Side-chain replacements in an antibody Fv modelled against a DUF6471 domain

The target was a DUF6471 domain-containing protein from Pseudomonadota.

Target sequence: MDWNKEARRVLRFEMKIREIGYKELLKRLNSIDVTNETERSIASKVSRGTFSAAFFLQCMRAMGVSALDVSGDPVTSVKKNE

Starting Fv, with heavy (H:) and light (L:) chains each numbered sequentially: VH: EVQLQESGPSLVKPSQTLSLTCSVTGDSITNSDWSWIRKFPGNKLEYMGYISYLGDTYYHPSLKSRISITRDTSKNQYYLQLNSVTTEDTATYYCARGNLDYWGQGTSVTVSS VL: DIVLTQSPATLSVTPGDSVSLSCRASQSIYMLLHWYQQKSHESPRLLIKYANRLLSGIPSRFSGSGSGTDFTLSINSVETEDFGMYFCQQNEGDIYTFGGGTKLEIK

Computed backbone of the complex, before any changes:
Amino acid sequence: MDWNKEARRVLRFEMKIREIGYKELLKRLNSIDVTNETERSIASKVSRGTFSAAFFLQCMRAMGVSALDVSGDPVTSVKKNE
Amino acid sequence: EVQLQESGPSLVKPSQTLSLTCSVTGDSITNSDWSWIRKFPGNKLEYMGYISYLGDTYYHPSLKSRISITRDTSKNQYYLQLNSVTTEDTATYYCARGNLDYWGQGTSVTVSS
Amino acid sequence: DIVLTQSPATLSVTPGDSVSLSCRASQSIYMLLHWYQQKSHESPRLLIKYANRLLSGIPSRFSGSGSGTDFTLSINSVETEDFGMYFCQQNEGDIYTFGGGTKLEIK
Repeated sequence: MDWNKEARRVLRFEMKIREIGYKELLKRLNSIDVTNETERSIASKVSRGTFSAAFFLQCMRAMGVSALDVSGDPVTSVKKNE
Repeated sequence: EVQLQESGPSLVKPSQTLSLTCSVTGDSITNSDWSWIRKFPGNKLEYMGYISYLGDTYYHPSLKSRISITRDTSKNQYYLQLNSVTTEDTATYYCARGNLDYWGQGTSVTVSS
Repeated sequence: DIVLTQSPATLSVTPGDSVSLSCRASQSIYMLLHWYQQKSHESPRLLIKYANRLLSGIPSRFSGSGSGTDFTLSINSVETEDFGMYFCQQNEGDIYTFGGGTKLEIK
């Protein structure tokens, strides 16, 4: 298992299903006072899967993700958030 | 409304370079990612690659040595260049917005002597 | 590469019939599967995104279902304008791939 690829996949999945691109993600991060990023810095981090756990949590909060199923099946997590 | 239009030659000789232009209206090309897709005889679709709204490129590995996607933001156009073509590159070529929700009409390209 | 296998290759029906088209992925793509229609001499048209989200302006007789590896496009009461090619496409991988298509034709 390439865990950097898995981290990238999970973050990208939550972005894809919400149709949130890097420009919108940056805007949302700024709205929760995460102001140390640029569009390019976010894109680079997500593309490589080398982001910190703190950055990941910031992204989840900014996108409104309230729960995440760590079993590796984001579809199951999304369906259970009813 | 976003519209895309492909233009370029319909016939290219083997070993030459295929060059296509996609002209975009109804949106700035700096607002989205932009893709090239081709459809072979027999209805097989192949995603060739894209250029991101930041100008970074991403290519299908089988084409990586021969393909170039570029853009000119002042003309609101982006381009496909495919080097060293063979008859196997004969296809209909489409430009499309990155999430593939808007497509051009397609342009037929034949690679033949 | 993630391979998408569509079946059947051809489906011959009479207008008014209800049909289902299959798309199977070589590995889980979660719900990151999209459906396109392409009629003769036209470009592909996106019908359904993320397995089951019907695009605005697409008739409600179209629907999608499935997740993981098995996906279905359903057309309830086929109309004459529905004949053509149907492709599935995935965007889970770094490289988008398409299925081989199903031709929906008049019997």

All structures and binding effects were computed, and none was measured.

The first variant, L:Tyr30His with L:Leu32Ser in CDR-L1, was predicted to be strongly destabilizing for binding. L:Tyr30 had hydrogen-bonded to target Arg9 and lain against Arg9, Phe13, Pro74 and Val75 (unprefixed residues are the target's). Histidine touched only Arg9 and Gly72, while serine gave up the leucine's contact with Lys16 and merely grazed Phe13. The pose shifted, perhaps because Phe13 had lost much of its nonpolar cover. The starting design remained the parent.

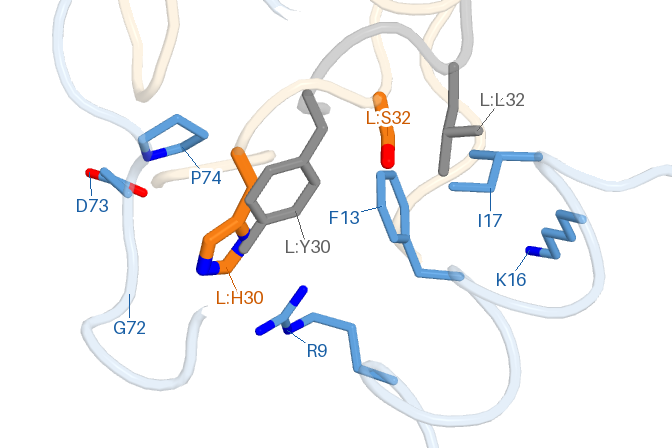
L:Tyr30His and L:Leu32Ser near Arg9, Phe13 and Lys16, with old side chains gray, new ones orange and target residues blue. Dashes in these pictures mark polar contacts in a single prediction; a bond that most other predictions lack is treated as absent in the text.

After L:Tyr30Arg and L:Leu55Glu, the predicted affinity was about the same, and the parent was kept. Arginine still rested on Phe13 but placed a positive charge beside Arg9, while position 55, in CDR-L2, made no lasting contact before or after. L:Glu92 gained a salt bridge to Arg9, possibly offsetting the repulsion, and L:Asp94 lost its bridge to Arg12.

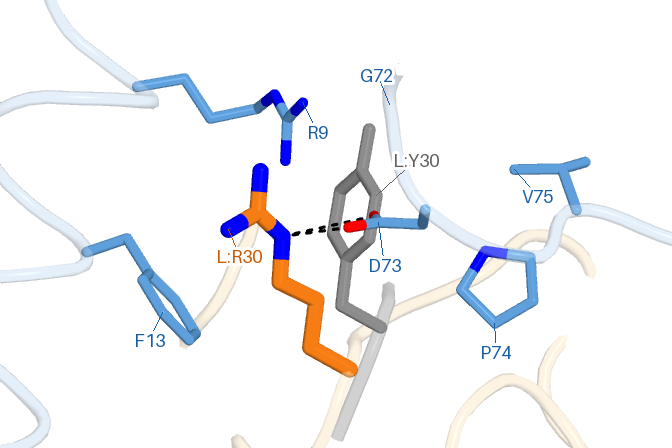
L:Tyr30Arg beside Arg9, Phe13 and Pro74.

In CDR-H2, H:Asp56Ile lowered predicted binding and was discarded. The aspartate had formed a salt bridge with Arg40, whereas isoleucine found no stable partner. New packing between H:Tyr53 and Lys23 evidently did not make up for the lost charge pair.

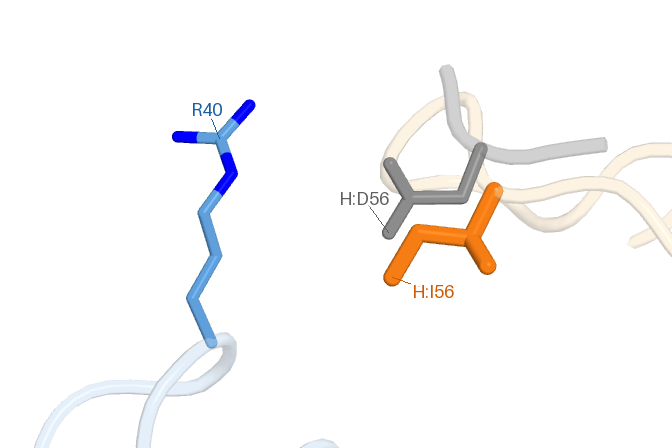
H:Asp56Ile beside Arg40.

After L:Arg53Ile and L:Glu92Asp, the Fv was expected to bind more loosely, so neither was kept. In CDR-L2, the arginine's hydrogen bond to the Ile17 backbone disappeared, and isoleucine, with no side-chain donor, made no lasting contact. In CDR-L3, aspartate exchanged the glutamate's packing on Arg9 for a salt bridge. The missing hydrogen bond was a plausible cause, although the two effects were not separated.

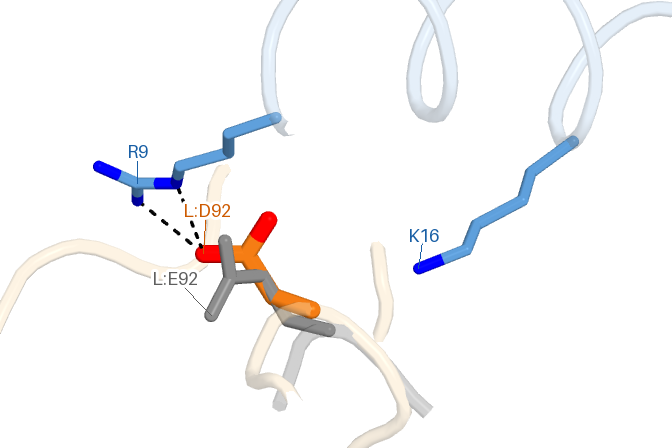
L:Glu92Asp near Arg9 and Lys16.

The variant combining L:Glu92Gly and L:Asp94Ile was computed to be severely destabilizing for binding and was dropped. In the parent, L:Glu92 lay against Arg9, and L:Asp94 formed salt bridges with Arg8 and Arg12. The variant could not be placed reliably on the target, so its contacts were unknown. Removing both carboxylates probably left CDR-L3 poorly matched to this basic helical surface.

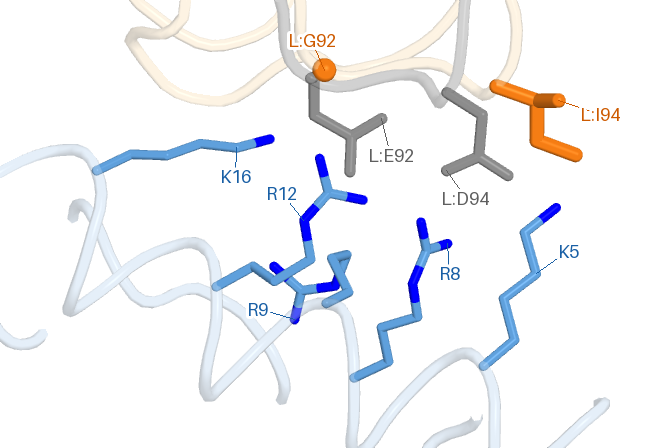
L:Glu92Gly and L:Asp94Ile laid onto the parent's pose, near Arg8, Arg9 and Arg12.

After L:Leu32Glu alone, the modelled affinity was lower, and the parent stood. Glutamate still touched Phe13 and replaced the leucine's packing on Lys16 with a salt bridge, while L:Tyr50 lost its packing against Glu19. The cost of removing water from a carboxylate beside an aromatic ring may have outweighed the new charge pair.

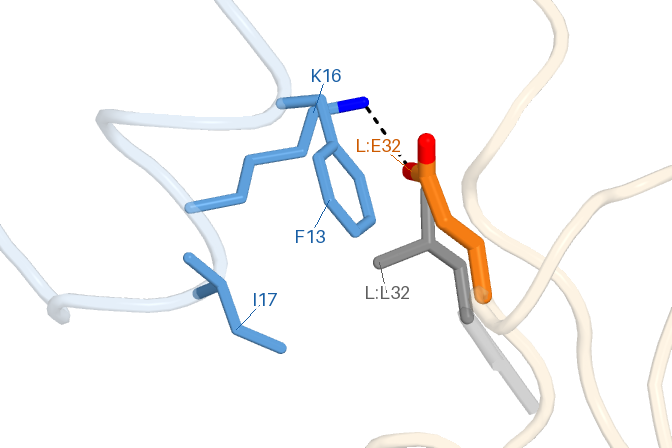
L:Leu32Glu among Phe13, Lys16 and Ile17.

Together, H:Tyr53Lys and L:Tyr30Phe sharply lowered predicted binding and were set aside. H:Tyr53, in CDR-H2, had packed against Glu39 and hydrogen-bonded to it, and L:Tyr30 had hydrogen-bonded to Arg9. Phenylalanine lacks the tyrosine hydroxyl, while lysine could in principle pair with Glu39. No trustworthy pose emerged, however, leaving the size of the loss unexplained.

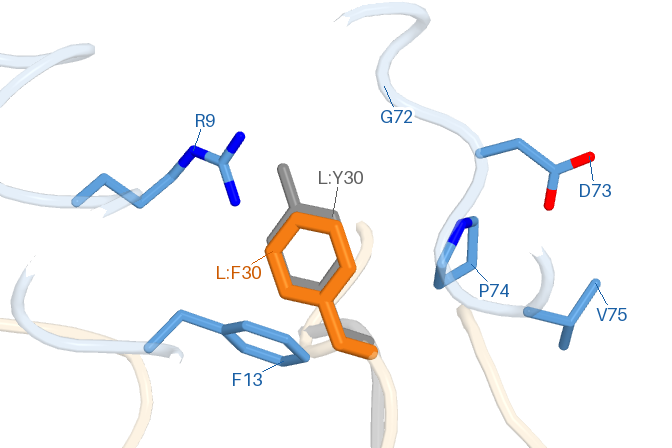
L:Tyr30Phe near Arg9, Phe13 and Pro74.

With H:Asp56Gln and L:Tyr30Leu, the Fv was expected to bind less tightly, and the parent was retained. Neutral glutamine lost the Arg40 salt bridge and only brushed Ala43. Leucine stayed against Phe13 and Pro74 but no longer engaged Arg9, which paired with L:Glu92. The result agreed with the earlier cost of removing H:Asp56, although the leucine may also have contributed.

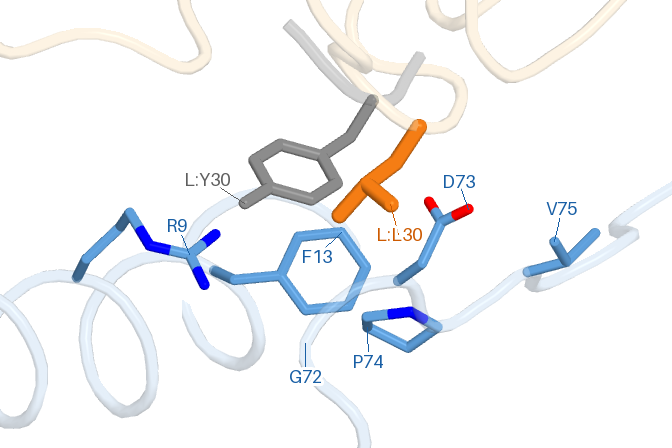
L:Tyr30Leu near Arg9, Phe13 and Pro74.

The variant carrying L:Glu92Arg and L:Asp94Tyr was predicted to destabilize binding greatly and was rejected. It produced no dependable pose. The replacements removed the acidic partners of Arg8, Arg9 and Arg12 and added a positive charge, so electrostatic mismatch was a reasonable inference.

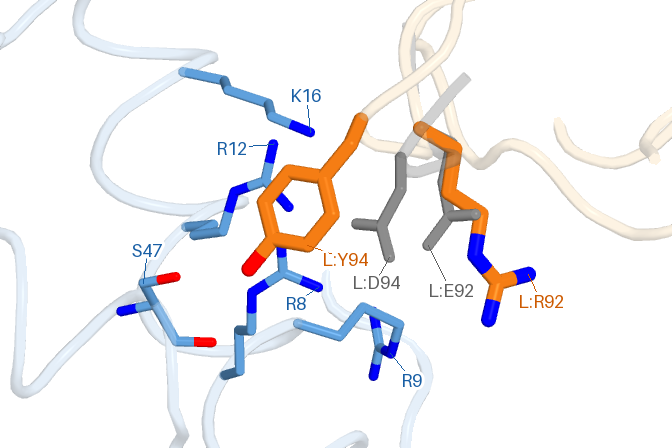
L:Glu92Arg and L:Asp94Tyr laid onto the parent's pose, near Arg8, Arg9, Arg12 and Lys16.

After L:Leu32Phe and L:Tyr50Arg, the computed affinity was lower, and the parent was unchanged. Phenylalanine preserved the contacts with Phe13 and Lys16 and also reached Ile17. In CDR-L2, arginine formed a salt bridge with Glu19 but surrendered the tyrosine's packing on Lys16 and its hydrogen bond to that residue's backbone. L:Asp94 also lost Arg12. These losses may have outweighed the gains, which included a hydrogen bond from H:Asn31 to Lys23 and a bridge from L:Glu92 to Lys16.

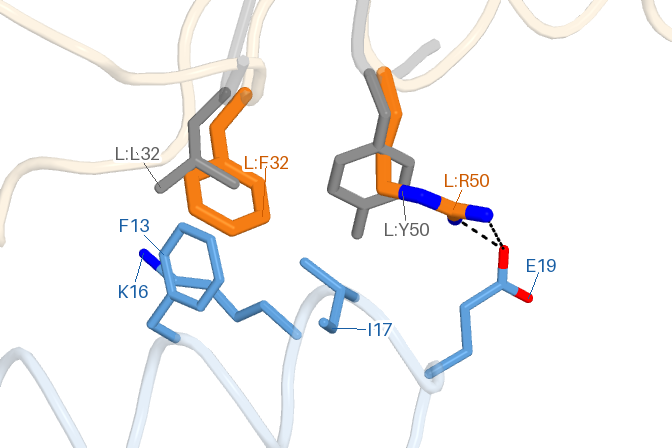
L:Leu32Phe and L:Tyr50Arg around Phe13, Lys16, Ile17 and Glu19.

Here H:Tyr53Thr raised predicted binding, and the variant became the parent. Threonine kept a hydrogen bond to Glu39 without the ring's packing. Elsewhere, H:Asn31 gained a hydrogen bond to Lys23 and L:Tyr50 gained one to Glu19, while the backbone hydrogen bond between H:Leu54 and Arg40 was lost. The smaller hydroxyl-bearing side chain may have let the neighbouring loops settle more favorably.

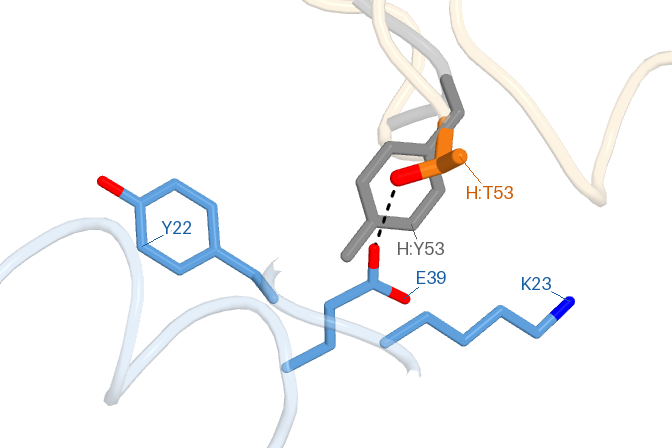
H:Tyr53Thr near Tyr22, Lys23 and Glu39.

After H:Leu54Gln and L:Tyr30Trp, the Fv was expected to bind more loosely than this new parent, and both were discarded. In CDR-H2, glutamine kept the contact with Glu39 and restored the backbone hydrogen bond to Arg40, but lost the leucine's packing on that arginine. Tryptophan still covered Arg9 and Phe13, but left Pro74 and hydrogen-bonded to Asp73 instead of Arg9. The contacts did not clearly explain the decline.

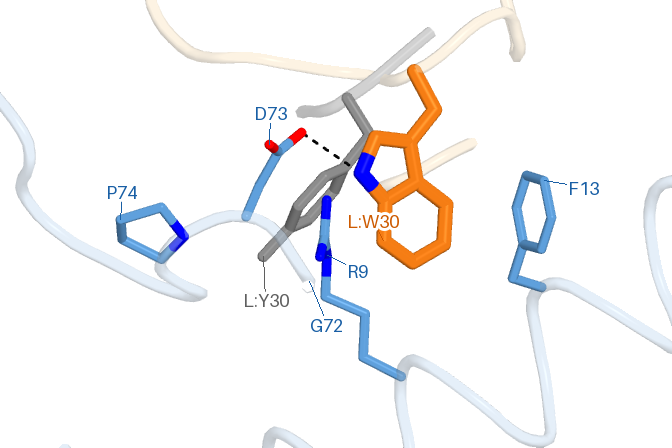
L:Tyr30Trp near Arg9, Phe13, Asp73 and Pro74.

The variant with H:Asn31Asp and L:Tyr50Phe was predicted to be stabilizing for binding, and both were carried forward. In CDR-H1, aspartate turned the hydrogen bond to Lys23 into a salt bridge. Phenylalanine lost the hydrogen bonds to Glu19 and the Lys16 backbone but stayed against Lys16, Ile17 and Glu19, and L:Met31 gained contact with Ile17. The ring therefore seemed to matter more than its hydroxyl, though the gain could not be assigned to either replacement.

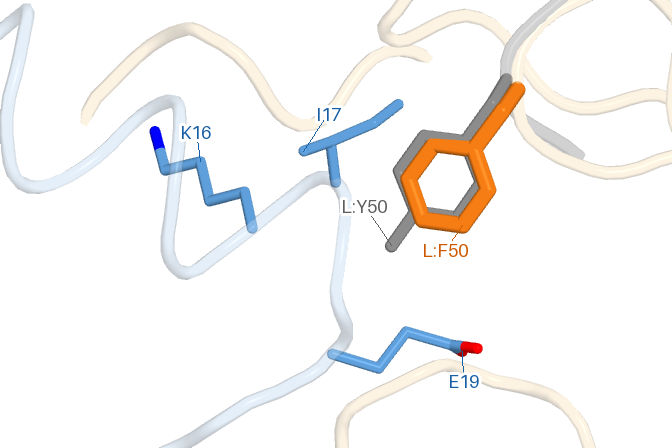
L:Tyr50Phe beside Lys16, Ile17 and Glu19.

After H:Thr30Asn, the predicted affinity was essentially unchanged, and threonine was retained. Both residues made a backbone hydrogen bond with Lys23, which suggested that this CDR-H1 contact depended little on the side chain.

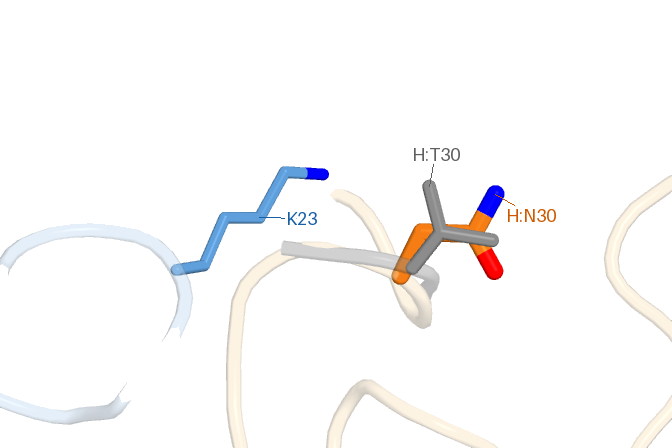
H:Thr30Asn beside Lys23.

On its own, L:Leu32Val lowered modelled binding and was not adopted. Valine still packed against Phe13 but, being one carbon shorter, no longer reached Lys16. Taken with the glutamate variant, this suggested that the site needed both nonpolar character and sufficient length.

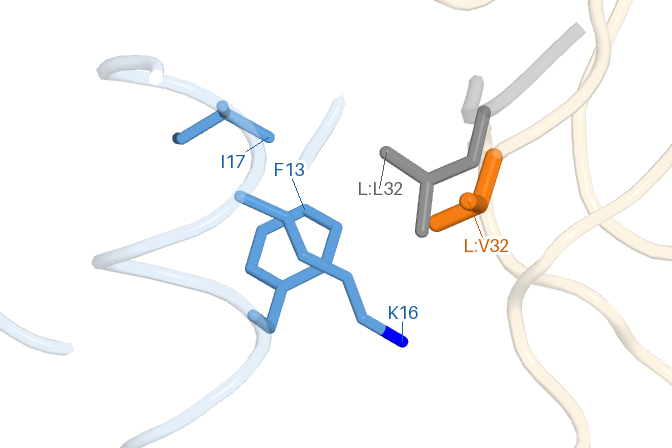
L:Leu32Val near Phe13, Lys16 and Ile17.

After L:Met31Leu and L:Asn91Ser, the Fv was expected to bind more tightly, and both were kept. In CDR-L1, leucine lay against Phe13 and Ile17 as methionine had, and in CDR-L3, serine preserved the backbone hydrogen bond with Lys16. The unchanged contacts did not account for the gain, although leucine's lower flexibility or serine's smaller size may have helped.

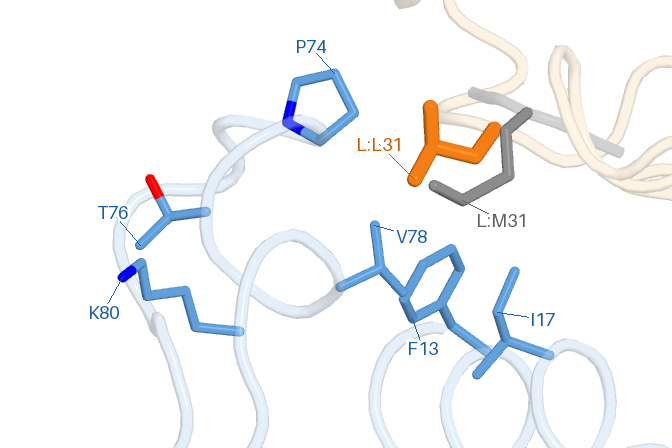
L:Met31Leu near Phe13, Ile17 and Pro74.

This variant was the best overall, with a confidently modelled interface and predicted binding far better than at the start. It carried H:Asn31Asp, H:Tyr53Thr, L:Met31Leu, L:Tyr50Phe and L:Asn91Ser.

Final sequence: VH: EVQLQESGPSLVKPSQTLSLTCSVTGDSITDSDWSWIRKFPGNKLEYMGYISTLGDTYYHPSLKSRISITRDTSKNQYYLQLNSVTTEDTATYYCARGNLDYWGQGTSVTVSS VL: DIVLTQSPATLSVTPGDSVSLSCRASQSIYLLLHWYQQKSHESPRLLIKFANRLLSGIPSRFSGSGSGTDFTLSINSVETEDFGMYFCQQSEGDIYTFGGGTKLEIK

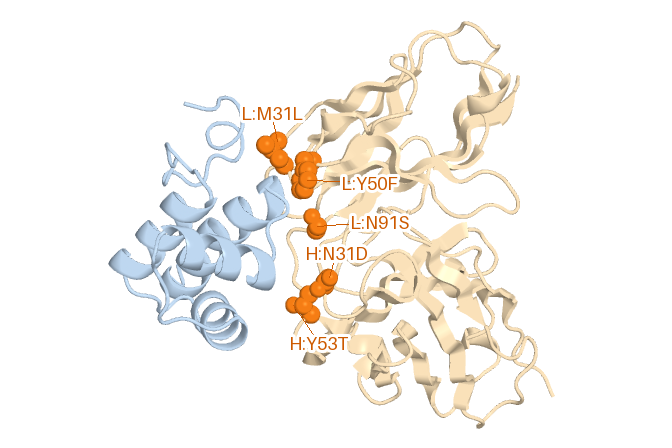
The final complex, with the target pale blue, the Fv pale orange and side chains that differ from the start as orange spheres.

For this target, the predictions favored nonpolar cover over Phe13, Lys16 and Ile17, supplied by leucines at L:31 and L:32 and an aromatic ring at L:50. Tyrosine at L:30 linked this patch to Arg9, although one arginine-bearing variant was tolerated. Around the patch, they favored complementary charges: H:Asp56 at Arg40, H:Asp31 at Lys23, and an acidic CDR-L3, with L:Glu92 near Lys16 and L:Asp94 at Arg8. Threonine at H:53 suited Glu39, with H:Leu54 packed alongside. The best design also retained L:Arg53 at the Ile17 backbone, a backbone hydrogen bond between L:Ser91 and Lys16, and the untested salt bridge from framework L:Lys49 to Glu19.

The predictions argued against shortening or charging L:Leu32, neutralizing H:Asp56, and removing both CDR-L3 carboxylates. They also discouraged trading packing on Lys16 for a salt bridge, since the variants that did so had lower predicted affinity.